Substitutions in a nanobody against a bacterial GNAT family N-acetyltransferase

The target was a bacterial GNAT family N-acetyltransferase: MIRIRKAKDSDFNDIWEIFHQVVKRGDTFAFDPKASKEDCSTLWMSPPVHTYVAEIQNKILGTYILRKNQPGLGAHVANAAYMVHPEARGQGIGKAMGSHSIKRARKLGFSAIQFNFVVSTNLVALQLWFKLGFKIVGTVPKAFHHTNLGLVDVYVMHRFV

The starting nanobody, numbered sequentially along its chain, was: QVQLVETGGGLVQPGGSLRLSCTASGYTSDDYVDNWVRQAPGKGLEWLSGIESKSGYTYYVDSVKGRFTISRDNAKNTLYLQMNSLQPDDTAVYFCARADGDDSFYYGTVYWGQGTQVTVSS

This is the structural model for those sequences.
């Protein structure tokens, strides 16, 4: 059973492990592969970011964040980022967090969720987002340097909540 | 070794139709999503459509919904794209791609075919 809850400060070391493993791969995620533990704390845990963890048998195996997409007059739209521990794939954690985040964004007062940087060759993520009702609303040409494919497009994706 | 081979590309006049096929071999899982992706001259990759191996559920980008139909023959391990009402803007190399049924966002392997050319012109 997957349990998703708001992150506590005591969760940070488990969150860092996931962040570190995902980001150091450098193939599907825009964060600097050399991001430090302090960078992770700032990006992932610091207010006003809303941070959640996904647990199986009290083990944290996934995490996601919600934040304002833009400050001020664009703040009614959320931006989100999601990570699953590499060793925990195939257990439905990503789908569970995606679904939870849609409901959570609504409860936090957001009207929509927008992803600004979805790598076009990340077909696994695209399929999940389509399944969850997101649509591609824009294409940014050649915006990501894929280690194997060279320059590839990036999508902007969106759905109302 | 996983291989995906596309066939069915060619030259067609505007308003015409083509059916693309993609045959997979060497893949051992029964839980995956098959996809069609295209690349127009000088452009990046554009995802078009996907189909789940188990449920048969289909997904489309809005620009092709209603014109293109994705389907599979599981017995032949073959993916199809029926393309109707083709226009010059549909000119591209069309790739099939198979992604693991993993929903972890980052860790699934994507296998790509070599592509087949579709040209729509008078």
């Amino acid at each position: 059973m997957i349990r998703i809850r708001k992150a506590k400060d005591s969760d940070f070391n488990d969150i860092w492990e996931i962040f570190h493993q995902v980001v150091k791969r450098g193939d599907t995620f825009a964060f600097d592969p050399k991001a430090s533990k302090e960078d992770c704390s700032t990006l992932w845990m610091s207010p006003p970011v809303h941070t959640y963890v996904a647990e199986i048998q009290n083990k944290i195996l996934g995490t996601y964040i919600l934040r304002k997409n833009q400050p001020g007059l664009g703040a009614h739209v959320a931006n989100a980022a999601y990570m699953v521990h590499p060793e925990a794939r195939g257990q439905g954690i990503g789908k569970a967090m995606g679904s939870h985040s849609i409901k959570r964004a609504r409860k936090l007062g957001f009207s929509a969720i927008q992803f600004n940087f979805v790598v076009s060759t990340n077909l696994v993520a695209l399929q999940l987002w389509f399944k969850l009702g997101f649509k591609i609303v824009g294409t940014v040409p050649k915006a990501f340097h894929h280690t194997n494919l060279g320059l590839v497009d990036v999508y902007v994706m969106h759905r109302f909540v | 070794q996983v291989q995906l081979v596309e066939t069915g590309g060619g030259l067609v006049q505007p308003g015409g139709s083509l059916r693309l096929s993609c045959t997979a071999s060497g893949y051992t899982s029964d839980d995956y999503v098959d996809n069609w992706v295209r690349q127009a001259p000088g452009k990046g990759l554009e995802w078009l459509s996907g189909i789940e191996s188990k449920s048969g559920y289909t997904y489309y980008v809005d620009s092709v919904k209603g014109r293109f139909t994705i389907s599979r023959d599981n017995a032949k391990n073959t993916l199809y794209l029926q393309m109707n009402s083709l226009q010059p803007d549909d000119t591209a190399v069309y790739f099939c791609a198979r992604a693991d049924g993993d929903d972890s966002f980052y860790y699934g392997t994507v296998y790509w075919g070599q592509g087949t050319q579709v040209t729509v012109s008078s």

All structures and effects on binding described here were computed, and none was tested experimentally.

The first variant, D100L+S104A in the nanobody's CDR3, was predicted to impair binding. D100 had grazed target R89 and V124, while S104 had rested against that same arginine. The variant could not be placed reliably on the target, and neither substitution could be blamed alone.

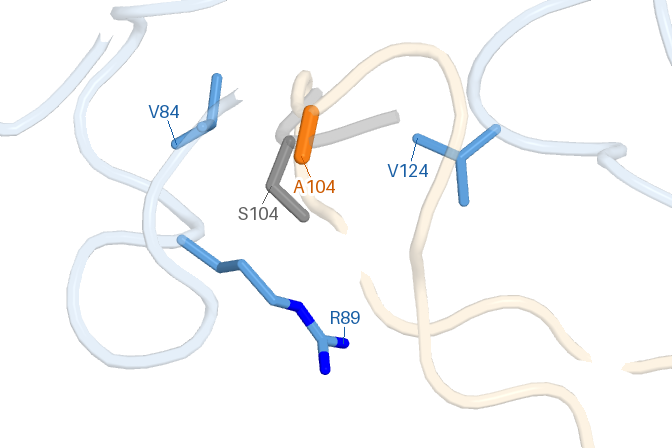
S104A is shown near target V84, R89 and V124, with the old side chain gray, the new one orange and target residues blue. In every panel, a dashed line is a polar contact in that particular model; the description keeps to bonds found in a majority of the models.

Predicted affinity also fell with A97S+G108M in CDR3. A97 had lain at the edge of contact with target L123, and G108 with target R89 and V124. Replacing glycine may have crowded or stiffened the loop, but there was no dependable model of the complex to check.

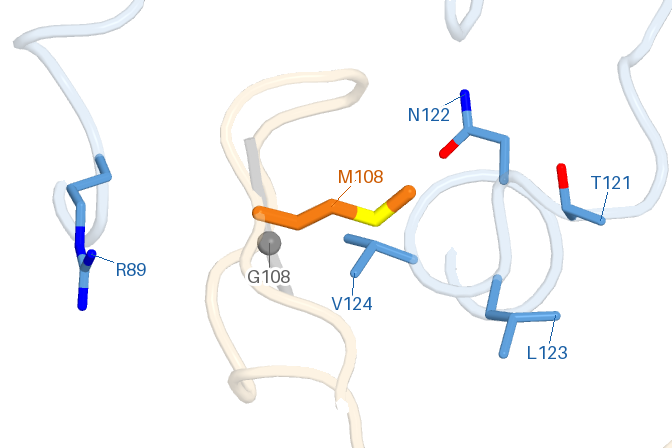
G108M is shown with target R89, L123 and V124.

S104N on its own was predicted to be tolerated, without gain. Asparagine kept the contact with target R89 and also reached V84, suggesting room for a slightly larger side chain. The starting design remained the current lead.

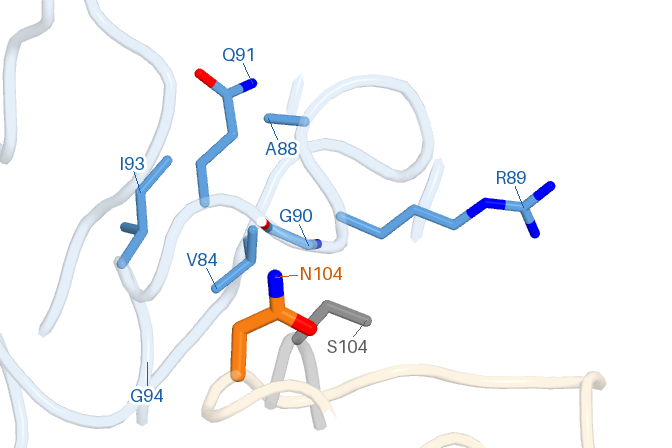
S104N is shown beside target V84, R89 and G90.

At the neighboring CDR3 position, D103G was predicted to be damaging. The aspartate had sat against target G92, just ahead of a helix. Glycine removed that side chain and may have loosened the loop, although the variant's binding geometry was uncertain.

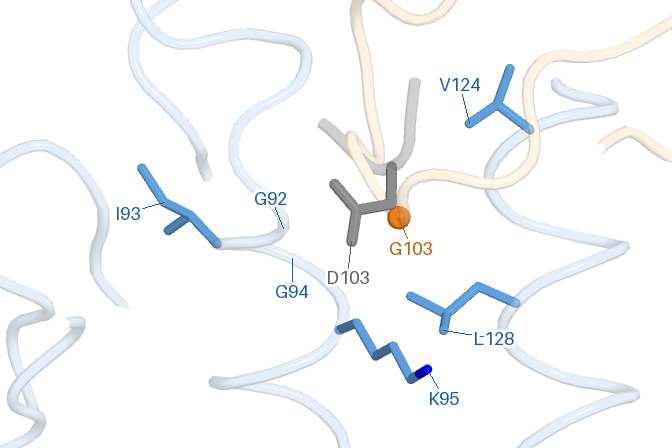
D103G is shown with target G92, I93, G94 and K95.

D103S likewise lowered predicted affinity. Again no reliable arrangement emerged, but since serine adds less flexibility than glycine, the two results suggested that the carboxylate near target G92 itself mattered.

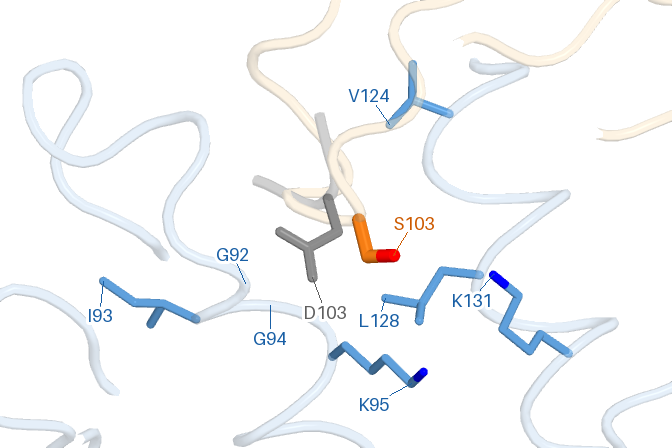
D103S is shown near target G92, G94 and K95.

In CDR1, N35L left predicted affinity about level and was not retained. Leucine touched target L123, as asparagine had, and added Q127. That gain was perhaps offset elsewhere, since binder W47 lost its backbone hydrogen bond to target Y155 and binder Y107 lost contact with target P86.

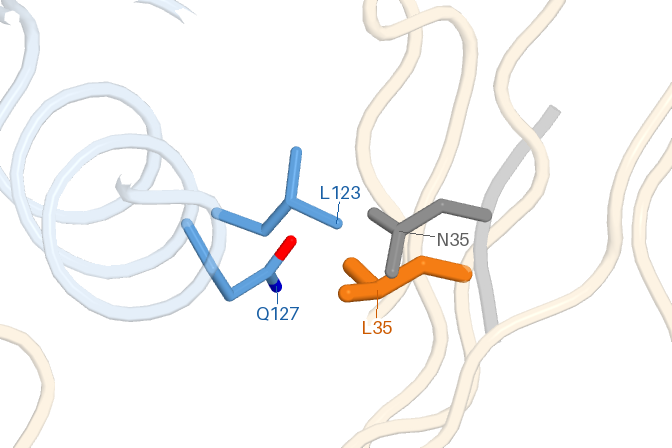
N35L is shown with target L123 and Q127.

V33H, also in CDR1, was predicted to improve binding and became the current lead. Both valine and histidine lay against Q127 on a target helix. A larger, polar ring may suit the glutamine better, though no new hydrogen bond appeared to explain the gain.

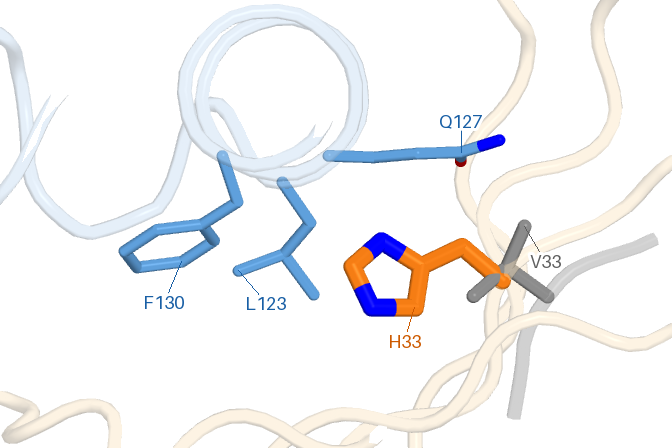
V33H is shown beside target L123, Q127 and F130.

On this background, N35M was predicted to impair binding. The asparagine had contacted target L123, and the methionine variant could not be positioned with confidence. Because leucine had been tolerated, methionine's length, or the new H33 nearby, seemed a likelier cause than hydrophobicity.

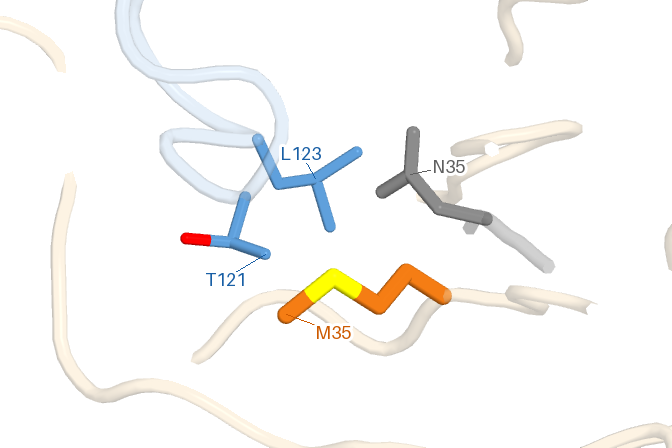
N35M is shown with target T121 and L123.

Predicted affinity fell sharply with A99L in CDR3. The alanine methyl group had fitted against target L123 and V124. Leucine would suit those hydrophobic neighbors chemically, so its bulk was the probable difficulty, though no trustworthy model showed a clash.

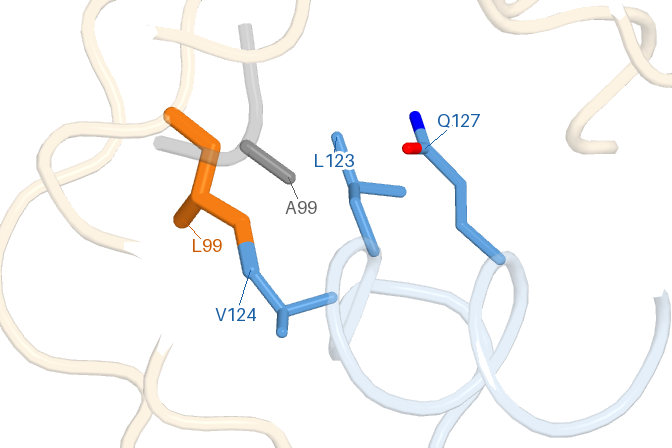
A99L is shown near target L123, V124 and Q127.

D102H in CDR3 was predicted to be damaging. D102 had formed a salt bridge with target R89 in the starting model, but in the current lead it only skimmed target G90, G92 and K95. Histidine merely brushed target V124. Such faint contacts explained little, leaving the lost negative charge as one possibility.

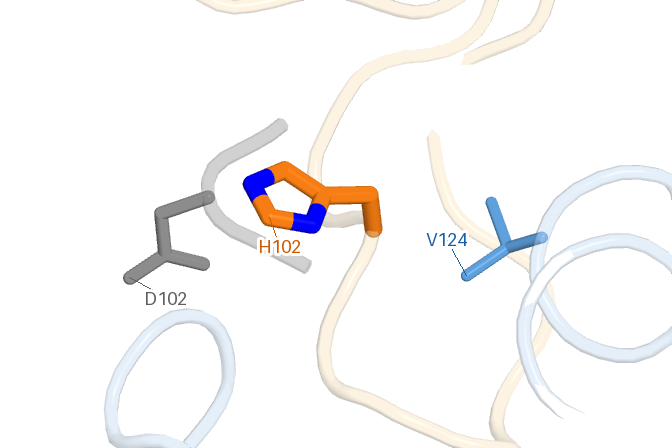
D102H is shown near target V124, with the previous binder superimposed on the new pose.

With Y107E in CDR3, predicted affinity rose, and the substitution was carried forward. Tyrosine had contacted target V22, R25, H85, P86 and R89 and hydrogen-bonded to the target backbone at Q21 and V22. Glutamate instead hydrogen-bonded to target H146, on a different patch. Binder S104 gained a hydrogen bond to target R89, and binder Y106 gained one to the backbone of target V84 while leaving target F29 and M83. Framework L45 lost contact with target T121. The benefit may therefore have come from a reseating of the loop as well as from glutamate's own bond.

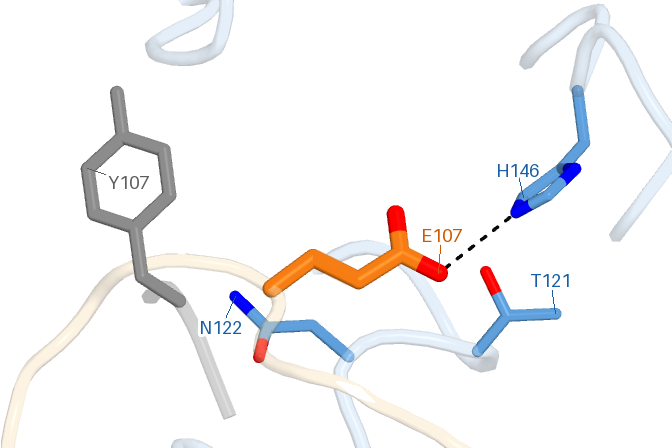
Y107E is shown with target T121, N122 and H146, with the previous binder superimposed on the new pose.

D103Q reduced predicted affinity. Aspartate had hydrogen-bonded to the backbone of target G92, whereas glutamine bonded only through its own backbone, to target G94. The bond from binder S104 to target R89 also disappeared. Together with the glycine and serine results, this suggested that a short, negative side chain suited the exposed backbone amides at the start of the target helix.

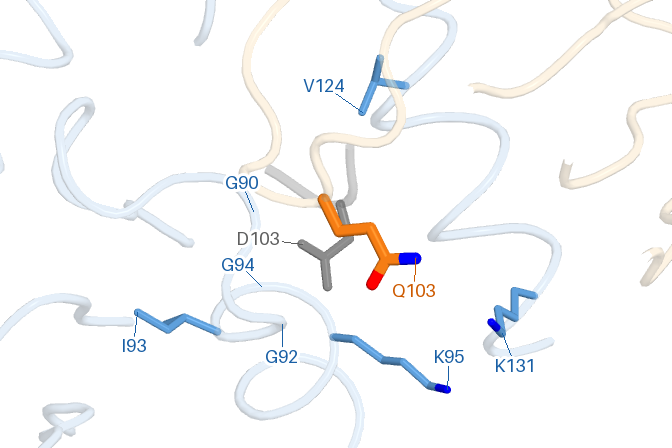
D103Q is shown beside target G92, I93, G94 and K95.

S104A, now alone, made no appreciable difference to predicted binding and was not kept. Alanine still touched target R89 without the hydrogen bond, while binder E107 moved close to the like-charged target D27. The hydroxyl thus appeared dispensable, which pointed toward D100L as the problem in the first variant, although the backgrounds differed.

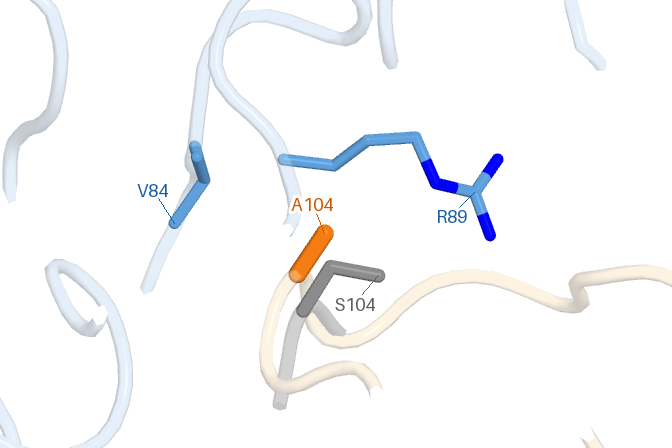
S104A is shown with target V84 and R89.

D102W was predicted to be severely damaging. In the current lead, D102 again made its salt bridge to target R89 and hydrogen-bonded to the backbone of target G90. Tryptophan gave up both and leaned on target K95, and binder S104 lost its bond to target R89. A new contact between framework V37 and target L123 evidently did not compensate.

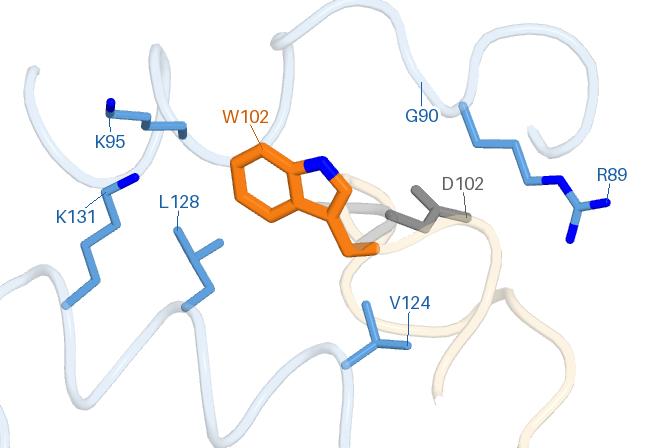
D102W is shown near target R89, G90 and K95.

Y59S+V110Q, spanning CDR2 and CDR3, was predicted to be advantageous and became the current lead. Y59 had covered target Q127, F130 and K131. Serine kept only F130, while binder Y57 took up contact with target K131. V110 had hardly reached target L123, but glutamine lay against it and hydrogen-bonded to the target backbone at T121 and L123. Binder D103 also gained a bond to the backbone of target K95, and binder S104 a contact with target V84. The glutamine's bonds offered a plausible explanation, but neither substitution was tried alone.

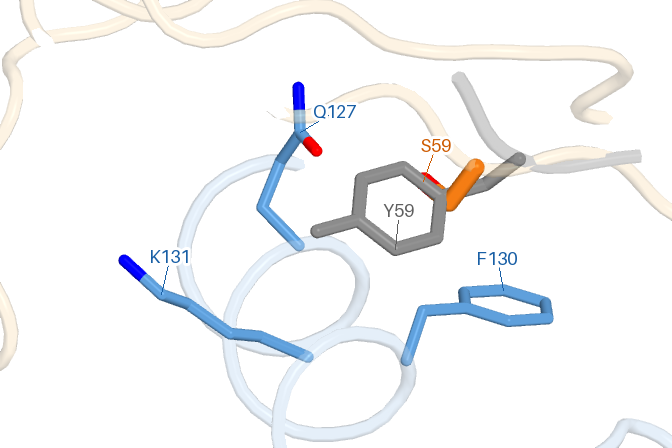
Y59S is shown with target Q127, F130 and K131.

Predicted affinity fell with I51A+E107Y. Position 51 in CDR2 remained marginal to target Q127 with either side chain. E107 had by now been hydrogen-bonding to both target T121 and H146, whereas tyrosine retained only a contact with target N122. Losing those bonds was a likely cost, though shortening I51 could also have disturbed the nanobody's own core.

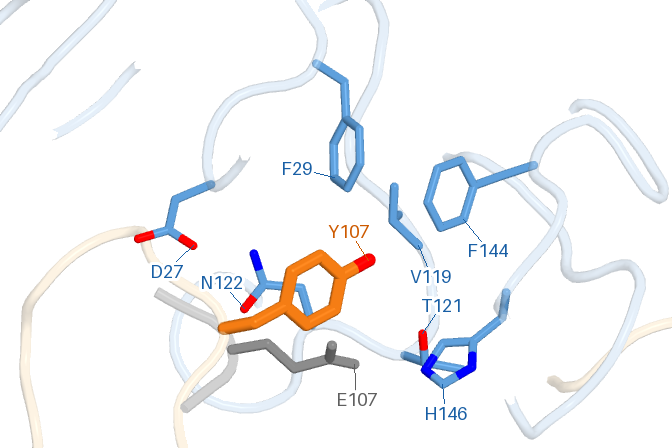
E107Y is shown among target T121, N122, F144 and H146.

E107M was also predicted to impair binding. Methionine spread across target D27, T28, V119, T121, N122 and H146, and its backbone bonded to target R25, but glutamate's hydrogen bonds were gone. So were those from binder D102, S104 and Y106 to target G90, R89 and V84, respectively. Broader contact apparently could not replace this polar network.

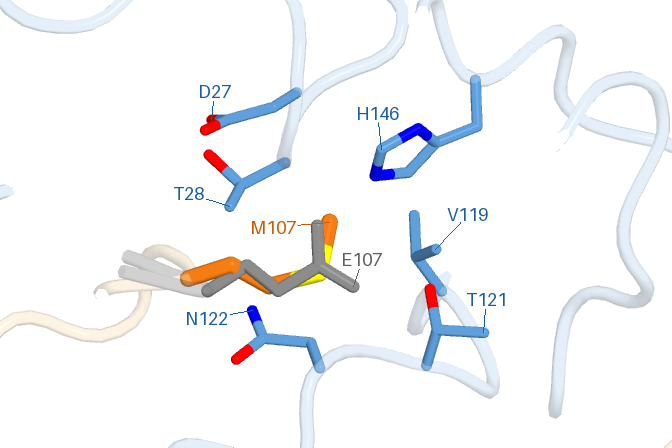
E107M is shown with target D27, V119, T121 and H146.

D102L lowered predicted affinity. Leucine stayed against target R89 and G90 but made neither the salt bridge nor the hydrogen bond, and binder S104 lost contact with target V84. With histidine and tryptophan also disfavored, the position appeared to need aspartate's charge and compact shape.

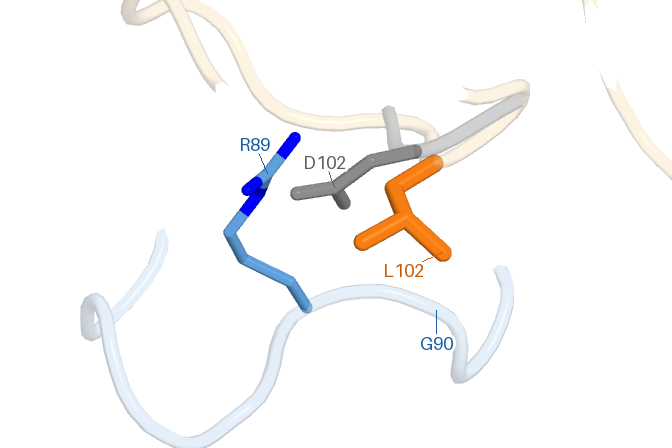
D102L is shown beside target R89 and G90.

The best design overall carried V33H+Y59S+Y107E+V110Q. It was predicted to bind far better than the starting nanobody, with moderate confidence in the modeled interface. Its sequence was: QVQLVETGGGLVQPGGSLRLSCTASGYTSDDYHDNWVRQAPGKGLEWLSGIESKSGYTSYVDSVKGRFTISRDNAKNTLYLQMNSLQPDDTAVYFCARADGDDSFYEGTQYWGQGTQVTVSS

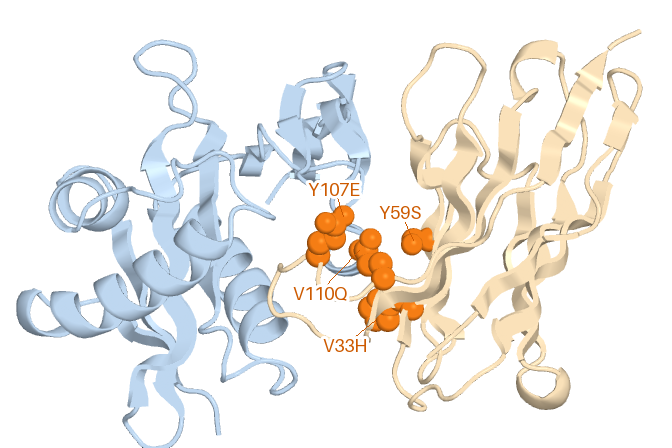
The whole final complex is shown with the target pale blue, the binder pale orange and the side chains of V33H+Y59S+Y107E+V110Q as orange spheres.

The predictions favored a binder whose CDR3 set acidic side chains around an aromatic center. Binder D102 paired with target R89, D103 met the target backbone from I93 to K95, and E107 hydrogen-bonded to target T121 and H146. Between them, binder F105 nestled among target Y82, V84, L128 and W129, and binder Y106 lay against target V22, R25, T28 and P86. Neither aromatic was varied, so their importance was inferred from contacts alone, as was that of framework W47 on target L126 and F130 and of the salt bridge from binder E52 to target K131.

Along the target helix from L123 to K131, the predictions favored histidine at binder position 33, a small residue at 99, and serine at 59 together with glutamine at 110. Binder position 104 accepted serine, alanine or asparagine, and 35 accepted asparagine or leucine. The models argued against replacing the carboxylates at 102, 103 or 107, against methionine at 35, and most strongly against leucine at 99 or tryptophan at 102.